The target is the putative septation protein SpoVG from the Terrabacteria group.

Target sequence: MNITDIKIRKLFSEGKVRAIVSIIFDGEFAVHDLKVIEGVERLFVAMPNRRSEDGRFQDIVHPISSDSRTQIESAILEKYEEAVAQADAEPHVETMNG

Starting antibody Fv, numbered sequentially along each chain: VH: QVQLQESGPGLVKPSQTLSLTCSFSGFSFRNKSYAIGWIRQPSGKGLEWLAHISGSGSTSYNPSLKSRLTISKDTSKNQVSLKITSVTAADTAVYFCAHGLSFSNYFRYWGQGTLVTVSS VL: DIQMTQSTSSLSASVGDRVTITCRASQSVSFYLNWYQQKPGKAVKLLIYYASKLHSGVPSRFSGSGSGTDYTLTISSLQQEDFATYFCQQGDTLPLTFGQGTKLEIK

Modelled complex:
Amino acid sequence: MNITDIKIRKLFSEGKVRAIVSIIFDGEFAVHDLKVIEGVERLFVAMPNRRSEDGRFQDIVHPISSDSRTQIESAILEKYEEAVAQADAEPHVETMNG
Amino acid sequence: QVQLQESGPGLVKPSQTLSLTCSFSGFSFRNKSYAIGWIRQPSGKGLEWLAHISGSGSTSYNPSLKSRLTISKDTSKNQVSLKITSVTAADTAVYFCAHGLSFSNYFRYWGQGTLVTVSS
Amino acid sequence: DIQMTQSTSSLSASVGDRVTITCRASQSVSFYLNWYQQKPGKAVKLLIYYASKLHSGVPSRFSGSGSGTDYTLTISSLQQEDFATYFCQQGDTLPLTFGQGTKLEIK
């Protein structure tokens, strides 16, 4: 399963949620609502999730191997950093306060 | 293109406060996703991360220096400053400022460094 | 604090050699592992970020690999300008920490 596209859907200038991201595998399968999050110590990628009836958040789509997790998360963070640099160079790119 | 330059006193006496300034160009802290950090290197030794500050004003410090550090920014002047209080000979090092994205925790561009010697 | 260990402090090689520099973390740093090049009197240069991503403008002979605790920087065909000290650095956990460096000497 190969990553064929990563799309930054929203890019935030402030707040803990830094970006909302979609990823496309093999040109055929899309996963939406991944997030780049400013954590306590570093950026990380949160998978799409939902709140269960007991109030806990459970991922609805996620990598199941450590190699897949590393590949997906590092690729998303790389794309996020490219998007931030491009927005600085092209100020008409839409950004949102979070 | 991003450029950073450190400036500092060169020589500081023990117990005084060391003040450093990082002047930068090629980006602005109006983009709150950017960050500037300070890293030091004693002669012949490894690199030690000290602190960083983001365009939003969020700060992080190395706890090993136990609140002797203060990092601040002046967005209008494109400057970031670091103060280290109560210096000793152990604070003698080359001091670098470096640029990255906030909480990415790596540094894309570095200054040339400035030597600070703590001596009587 | 996460201790970063580069087991080799000095390495000699010839132009054209494949060179591998290793870095081990005292606990997992996931993929938050970066590599830098330092030459005397020069600004430090980023080479690799997030374990394997090549920074813009860095020659393709540089590559990074690894995950968890064990990481590798590889130079596939060593060039004269690659004489330098190489540092790994973890970005997973504050304080950010660096390896002690591997000095690469070119014959």
């Amino acid at each position: 399963m190969n990553i064929t596209d990563i799309k930054i859907r929203k890019l935030f200038s402030e707040g803990k949620v830094r970006a909302i991201v979609s990823i496309i595998f093999d040109g055929e399968f899309a996963v939406h609502d991944l997030k780049v999050i400013e954590g306590v110590e570093r950026l990380f990628v949160a998978m799409p999730n939902r709140r269960s009836e007991d109030g806990r958040f459970q991922d609805i789509v996620h990598p199941i191997s450590s190699d897949s997790r590393t590949q997906i998360e590092s690729a998303i963070l790389e794309k996020y950093e490219e998007a931030v640099a491009q927005a600085d160079a092209e100020p008409h790119v839409e950004t949102m306060n979070g | 293109q991003v450029q950073l330059q450190e400036s500092g006193p060169g020589l500081v006496k023990p117990s005084q406060t060391l003040s450093l300034t990082c002047s930068f160009s090629g980006f602005s802290f109006r983009n709150k996703s950017y960050a500037i950090g300070w890293i030091r290197q004693p002669s012949g030794k490894g690199l030690e991360w000290l602190a960083h500050i983001s365009g939003s004003g969020s700060t992080s410090y190395n706890p090993s220096l136990k609140s002797r550090l203060t990092i601040s920014k002046d967005t209008s002047k494109n400057q970031v400053s670091l103060k280290i209080t109560s210096v000793t000979a152990a604070d003698t090092a080359v001091y670098f400022c470096a640029h990255g994205l906030s909480f990415s925790n790596y540094f894309r561009y570095w200054g040339q460094g400035t030597l600070v010697t703590v001596s009587s | 604090d996460i201790q970063m260990t580069q087991s080799t402090s000095s390495l000699s090689a010839s132009v054209g050699d494949r060179v591998t520099i290793t870095c081990r973390a005292s606990q997992s740093v996931s993929f938050y592992l970066n590599w830098y090049q330092q030459k005397p009197g020069k600004a430090v240069k980023l080479l690799i970020y997030y374990a394997s991503k090549l920074h813009s403008g860095v020659p393709s002979r540089f590559s990074g690999s690894g995950s968890g605790t064990d990481y590798t920087l590889t130079i596939s065909s060593l060039q004269q300008e690659d004489f330098a000290t190489y540092f790994c650095q973890q970005g997973d956990t504050l304080p950010l920490t660096f390896g002690q460096g591997t000095k690469l000497e070119i014959k």

All structures and binding effects here come from computation, and none is measured.

## Mutant 1

Heavy serine 104 to arginine, light tyrosine 32 to threonine and light threonine 93 to asparagine are together expected to weaken binding greatly. In the parent sequence, heavy Ser104 in CDR-H3 hydrogen bonds to target Glu81. Light Tyr32 in CDR-L1 lies against target Arg42 and Leu77 and bonds to the Leu43 backbone, while light Thr93 only grazes target Glu41.

The mutant cannot be placed reliably on the target. Losing the ring or crowding in an arginine could be responsible, but the effects cannot be separated. The parent sequence stays.

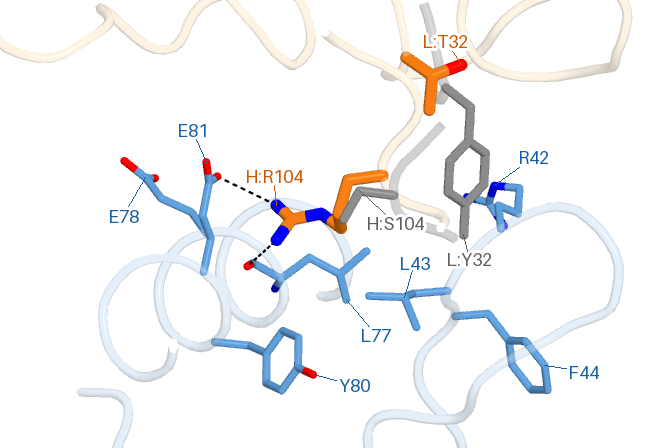
Heavy serine 104 to arginine and light tyrosine 32 to threonine near target Arg42, Leu77 and Glu81, with old side chains gray, new ones orange and target residues blue. Throughout, dashed lines are the polar contacts of just the one model drawn; only those that persist from model to model count as bonds in the text.

## Mutant 2

Light leucine 94 to phenylalanine leaves the antibody a roughly equal binder in the prediction. Either residue at this CDR-L3 position rests against target Glu41 and hydrogen bonds to it through the binder's backbone. That bond needs no particular side chain, which may explain the tolerance. Leucine is retained.

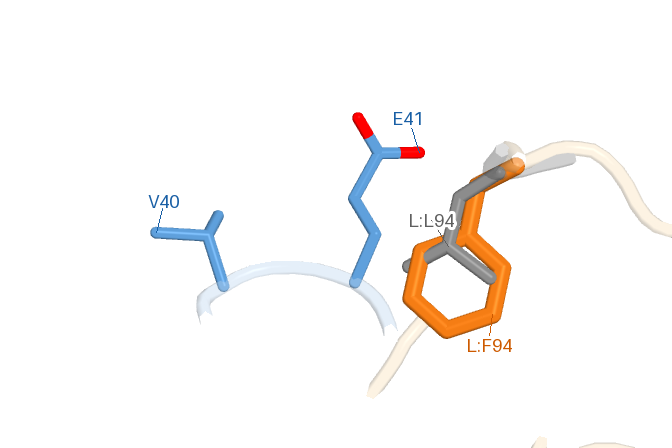
Light leucine 94 to phenylalanine beside target Val40 and Glu41.

## Mutant 3

When heavy phenylalanine 103 to tyrosine is introduced, the modelled complex is about as tight as before. Both rings reach from CDR-H3 to target Glu38, Glu41, Arg42 and Leu43, and the main-chain hydrogen bond with Leu43 persists. The added hydroxyl finds no partner on the target, and the mutation is not kept.

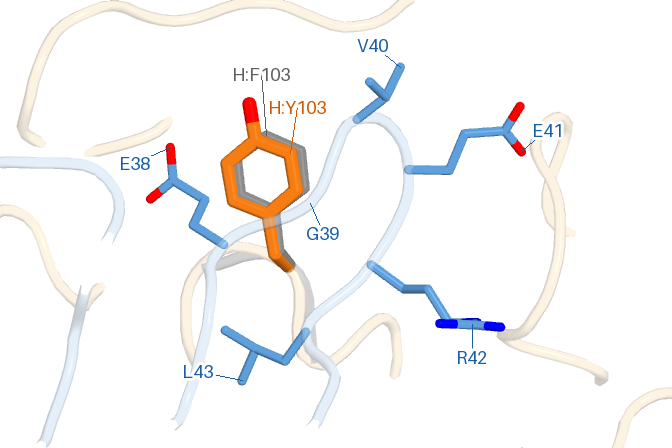
Heavy phenylalanine 103 to tyrosine along target Glu38 through Leu43.

## Mutant 4

What happens to predicted binding with heavy serine 33 to aspartate, heavy asparagine 105 to tyrosine and light lysine 53 to asparagine is that it falls sharply. In the parent sequence, heavy Ser33 hydrogen bonds to target Arg18, and heavy Asn105 to the backbone of target Glu41. Light Lys53 in CDR-L2 touches target Ser74 and forms a salt bridge with Glu78.

No dependable arrangement emerges for the mutant. Disturbed polar pairings and a more negative charge facing an acidic surface are plausible causes. The set is dropped.

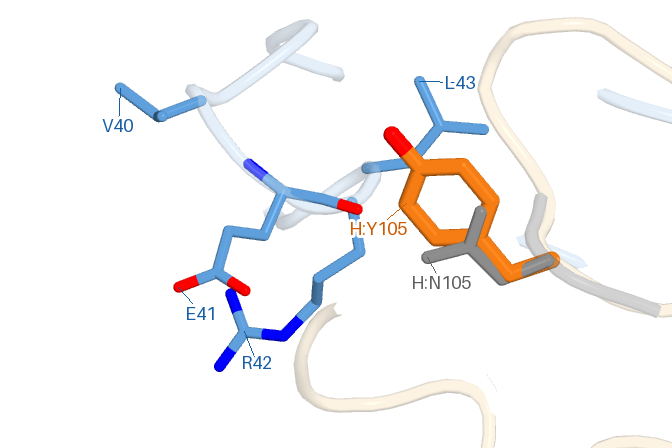
Heavy asparagine 105 to tyrosine, laid onto the parent pose near target Glu41 and Arg42.

## Mutant 5

With heavy lysine 32 to histidine, light tyrosine 32 to aspartate and light aspartate 92 to glycine, computed binding weakens greatly. The mutations replace a lysine resting on target Glu14, the ring over target Arg42 and Leu77, and the CDR-L3 carboxylate that pairs with Arg42. The new contacts are uncertain, and this mutant alone cannot show which loss matters. The parent sequence is unchanged.

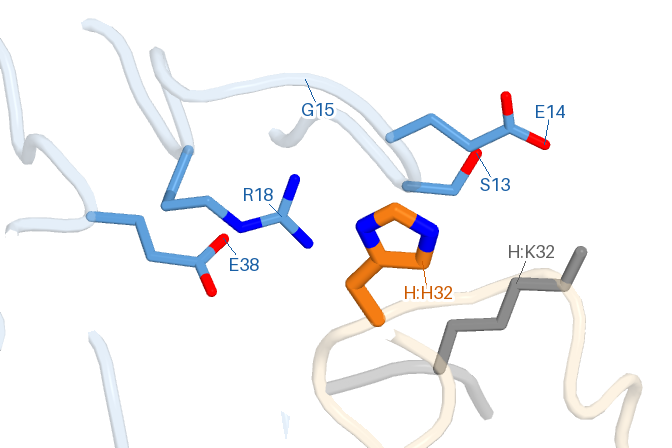
Heavy lysine 32 to histidine near target Ser13, Glu14 and Arg18.

## Mutant 6

When introduced alone, light tyrosine 32 to aspartate severely impairs predicted binding. The antibody has no well-defined placement, so this mutation suffices for a loss like that of mutant 5, although the other mutations there need not be harmless.

An aspartate might seem a good partner for target Arg42. It is short, however, and probably cannot cover the arginine and the hydrophobic target Leu77 as a ring does. Tyrosine stays.

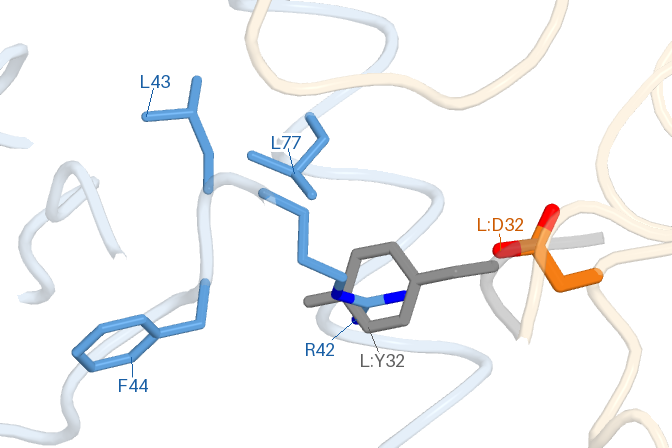
Light tyrosine 32 to aspartate near target Arg42, Leu43 and Leu77.

## Mutant 7

Heavy tyrosine 34 to arginine, light tyrosine 50 to aspartate and light lysine 53 to glutamate are expected to reduce binding by a wide margin. In the parent sequence, heavy Tyr34 hydrogen bonds to target Asp88. Light Tyr50 covers target Leu77 and bonds to Glu81, and light Lys53 pairs with target Glu78.

The mutant's pose is unresolved, but new carboxylates in CDR-L2 would likely repel these helix glutamates. Any share due to the arginine is unknown. None of the mutations is kept.

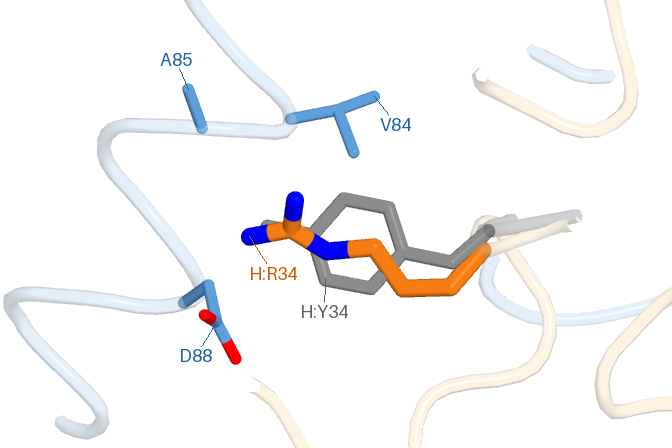
Heavy tyrosine 34 to arginine, laid onto the parent pose beside target Val84, Ala85 and Asp88.

## Mutant 8

Heavy serine 104 to isoleucine, heavy tyrosine 106 to phenylalanine and light aspartate 92 to lysine leave a much weaker predicted binder. Both heavy mutations remove hydroxyls that bond to target Glu81, and the light mutation turns the salt-bridge partner of target Arg42 into a like charge. Either kind of change could be costly, and there is no trustworthy structure to help distinguish them. The parent sequence stands.

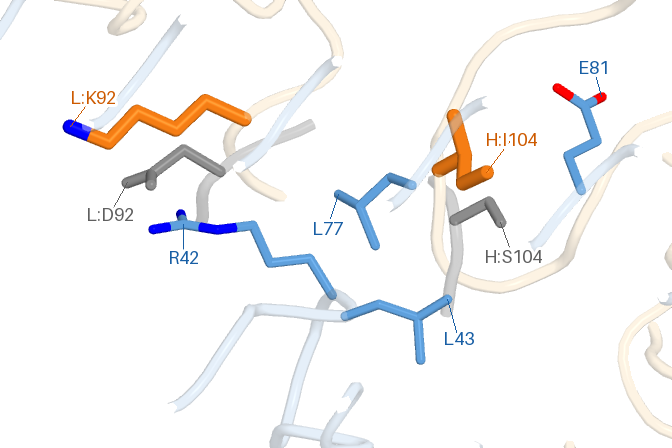
Light aspartate 92 to lysine and heavy serine 104 to isoleucine near target Arg42 and Glu81.

## Mutant 9

When heavy serine 102 to tyrosine, heavy tyrosine 106 to methionine and light phenylalanine 31 to histidine are introduced, the modelled complex is far weaker. Heavy Ser102 brushes target Glu38 and Leu43, whereas its replacement makes no lasting contact. Heavy Met106 loses the tyrosine's hold on target Glu81.

Light Phe31 spans target Thr70, Glu73, Ser74 and Leu77, but the smaller, more polar histidine only skims Thr70. A new hydrogen bond from light Tyr32 to target Arg42 apparently cannot offset these losses along the helix. The set is discarded.

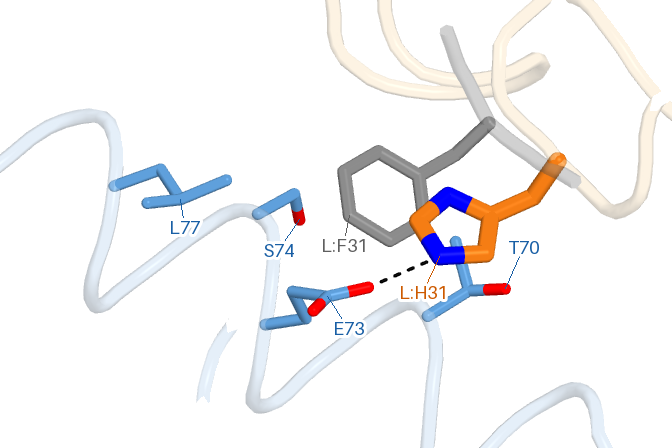
Light phenylalanine 31 to histidine beside target Thr70, Glu73, Ser74 and Leu77.

## Mutant 10

What happens with heavy phenylalanine 103 to glycine is that predicted binding goes up. The ring's packing against target Glu38, Glu41, Arg42 and Leu43 disappears, yet the main-chain bond with Leu43 survives, and heavy Ser102 gains a hydrogen bond to target Glu38.

Since tyrosine here performs like phenylalanine, the useful part of this position seems to be its backbone. A ring may gain little on such a charged patch, while glycine may let the loop settle more comfortably. This mutant becomes the parent sequence.

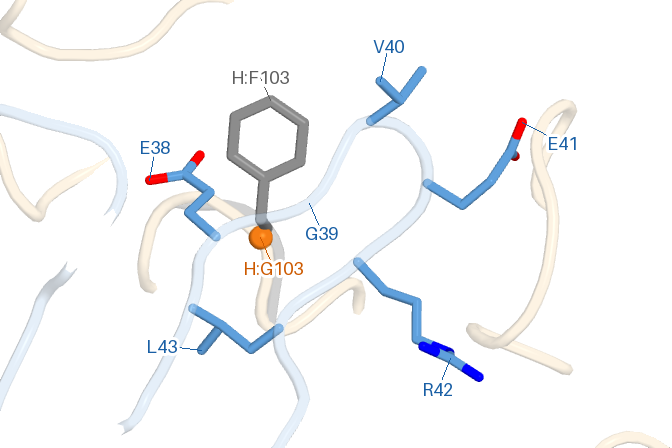
Heavy phenylalanine 103 to glycine along target Glu38 through Leu43.

## Mutant 11

With heavy phenylalanine 27 to serine, heavy leucine 101 to phenylalanine and heavy arginine 108 to glutamate, computed binding drops steeply. Only heavy Leu101 is well engaged beforehand, against target Glu81 and Val84. Heavy Phe27 hardly reaches target Asp88, and heavy Arg108 has no stable target contact.

The mutant lacks a reliable pose, so contacts do not settle the cause. Crowding at heavy 101, altered loop support and added negative charge are all possible. The parent sequence is retained.

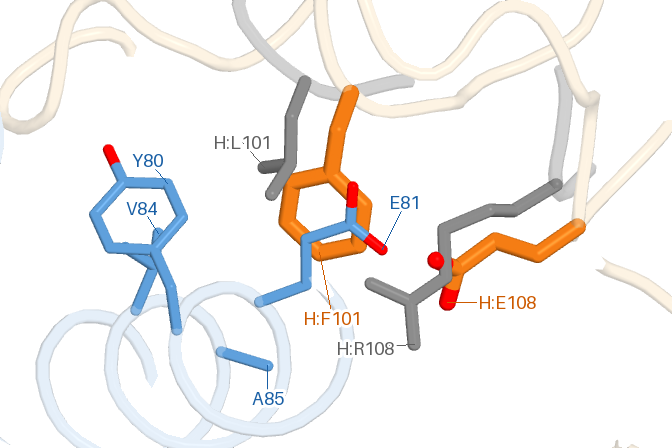
Heavy leucine 101 to phenylalanine and heavy arginine 108 to glutamate, shown with target Glu81 and Val84.

## Mutant 12

When introduced into this binder, heavy lysine 32 to asparagine, heavy serine 33 to tyrosine and heavy leucine 101 to valine improve predicted binding. Heavy Asn32 gives up the lysine's salt bridge with target Glu14. It instead hydrogen bonds to the target backbone at Ser13 and Gly15, nestles against Ser13, Glu14 and Arg18, and uses its own backbone to bond with Ser13 and Arg18.

Heavy Tyr33 loses the serine's bond to target Arg18 but extends its packing from Val84 to Leu11, Ser13 and Ala87, a largely nonpolar patch suited to a ring. The shorter heavy Val101 still touches target Glu81 but no longer Val84.

Nearby, heavy Asn31 meets target Ser13, and the backbones of heavy Ser28 and Ser102 bond to target Asp88 and Arg18, respectively. Hydrogen bonds from heavy Tyr34 to target Asp88 and from heavy Ser102 to target Glu38 are lost. A closer CDR-H1 fit plausibly explains the gain, though no mutation is isolated. All three enter the parent sequence.

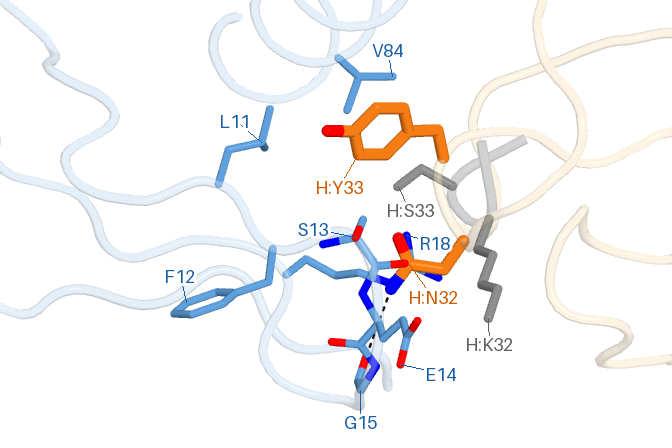
Heavy serine 33 to tyrosine and heavy lysine 32 to asparagine near target Leu11 through Gly15, Arg18 and Val84.

## Mutant 13

Light threonine 93 to alanine is expected to leave binding about as is. Both residues make only glancing contact with target Glu41, so the threonine hydroxyl in CDR-L3 appears to contribute little. The mutation is not carried forward.

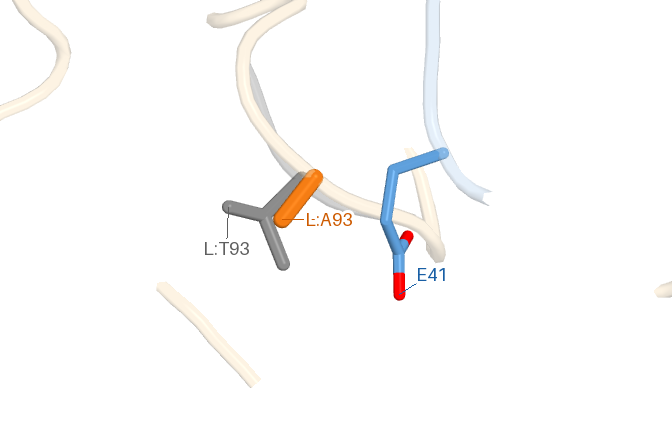
Light threonine 93 to alanine near target Glu41.

## Mutant 14

Heavy tyrosine 34 to phenylalanine leaves a comparably good predicted binder. In the current parent sequence this CDR-H1 tyrosine no longer hydrogen bonds to target Asp88, and either ring lies against Val84 and Asp88. The hydroxyl seems dispensable in this setting, but with no gain, tyrosine stays.

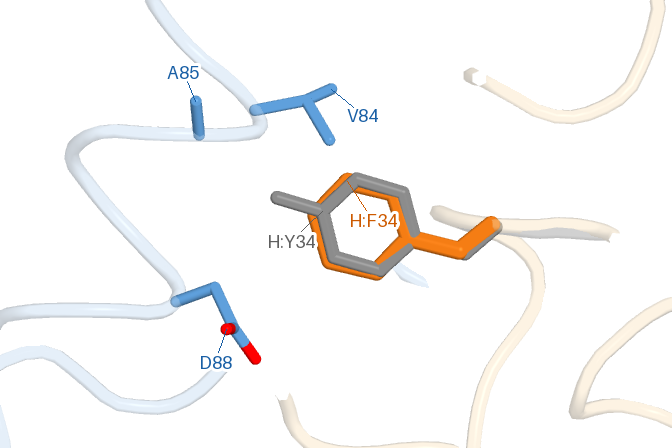
Heavy tyrosine 34 to phenylalanine beside target Val84, Ala85 and Asp88.

## Mutant 15

When heavy serine 28 to threonine is introduced, the computed strength of the complex is essentially no different. Threonine keeps the backbone hydrogen bond to target Asp88 and adds one through its side chain. The extra bond brings no evident benefit, perhaps because water competes for the carboxylate. Serine is retained.

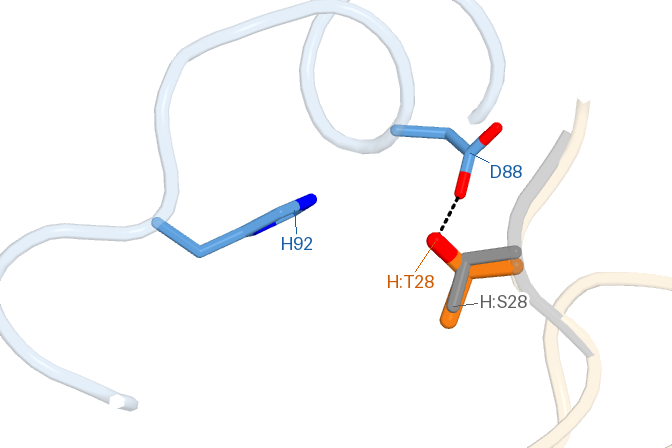
Heavy serine 28 to threonine near target Asp88 and His92.

## Mutant 16

What happens with light tyrosine 32 to aspartate, now in the updated parent sequence, is that predicted binding plunges. The tyrosine here hydrogen bonds to target Arg42 and covers Arg42 and Leu77, while the aspartate mutant finds no convincing placement. The heavy-chain gains apparently do not relieve the need for this residue, and it stays.

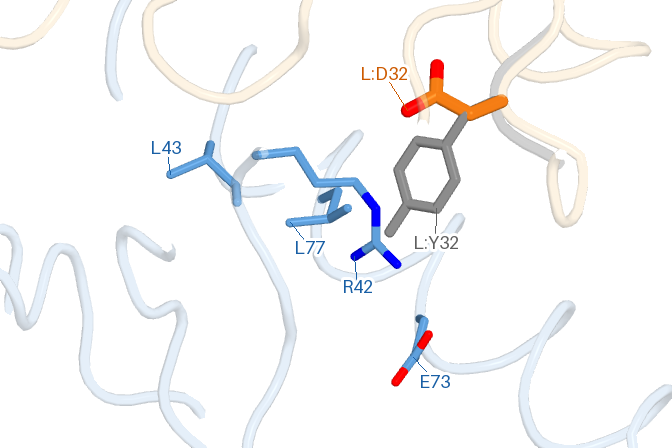
Light tyrosine 32 to aspartate, laid onto the parent pose near target Arg42 and Leu77.

## Mutant 17

With heavy tyrosine 33 to glutamate, heavy glycine 100 to serine and heavy valine 101 to isoleucine, modelled binding weakens greatly. Glutamate puts a charge where the ring meets target Leu11, Ser13, Val84 and Ala87. Heavy Gly100 has no persistent target contact but may shape CDR-H3, and isoleucine adds bulk beside target Glu81. The pose is too uncertain to choose among these explanations, and the set is dropped.

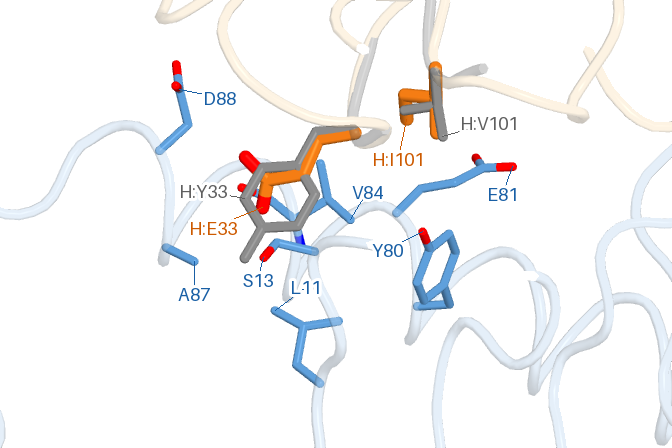
Heavy tyrosine 33 to glutamate and heavy valine 101 to isoleucine, laid onto the parent pose near target Leu11, Glu81, Val84 and Ala87.

## What the predictions favor

The best design is mutant 12, which is predicted to bind far better than the start. It carries four heavy-chain mutations: lysine 32 to asparagine, serine 33 to tyrosine, leucine 101 to valine and phenylalanine 103 to glycine.

Final sequence: VH: QVQLQESGPGLVKPSQTLSLTCSFSGFSFRNNYYAIGWIRQPSGKGLEWLAHISGSGSTSYNPSLKSRLTISKDTSKNQVSLKITSVTAADTAVYFCAHGVSGSNYFRYWGQGTLVTVSS VL: DIQMTQSTSSLSASVGDRVTITCRASQSVSFYLNWYQQKPGKAVKLLIYYASKLHSGVPSRFSGSGSGTDYTLTISSLQQEDFATYFCQQGDTLPLTFGQGTKLEIK

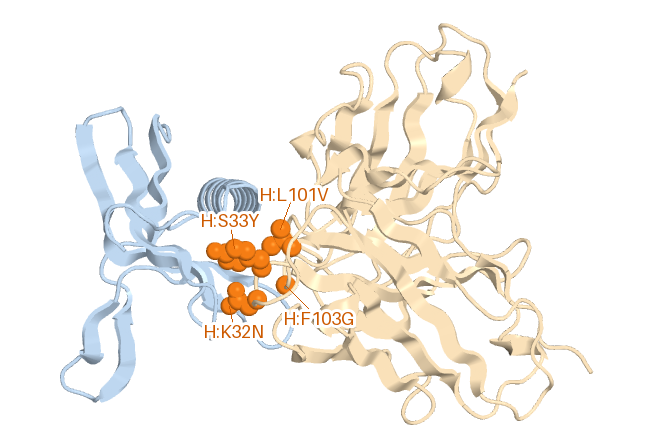
The final complex, with the target pale blue, the binder pale orange and side chains that differ from the start as orange spheres.

Along the target helix, the predictions favor aromatic residues at light 31, 32 and 50 around target Leu77, tyrosine hydroxyls at light 50 and heavy 106 for target Glu81, and a positive residue at light 53 for target Glu78. An acid at light 92 complements target Arg42. Among these, only light Tyr32 is tested alone, and the rest are inferred from contacts and combined mutations.

Near target Leu11 through Arg18, they favor a neutral hydrogen-bonding residue at heavy 32 and a ring at heavy 33, accompanied by a compact valine at heavy 101 against the helix. At heavy 103, which pairs with the backbone of target Leu43, glycine is preferred over either ring tried. Heavy 28 and 34 and light 93 and 94 tolerate modest substitutions without benefit.

The predictions argue most directly against aspartate at light 32. They also disfavor combinations that strip target Glu81 of its partners, place like charges opposite target Glu78 or Arg42, or put a charge on the patch around target Leu11 and Val84.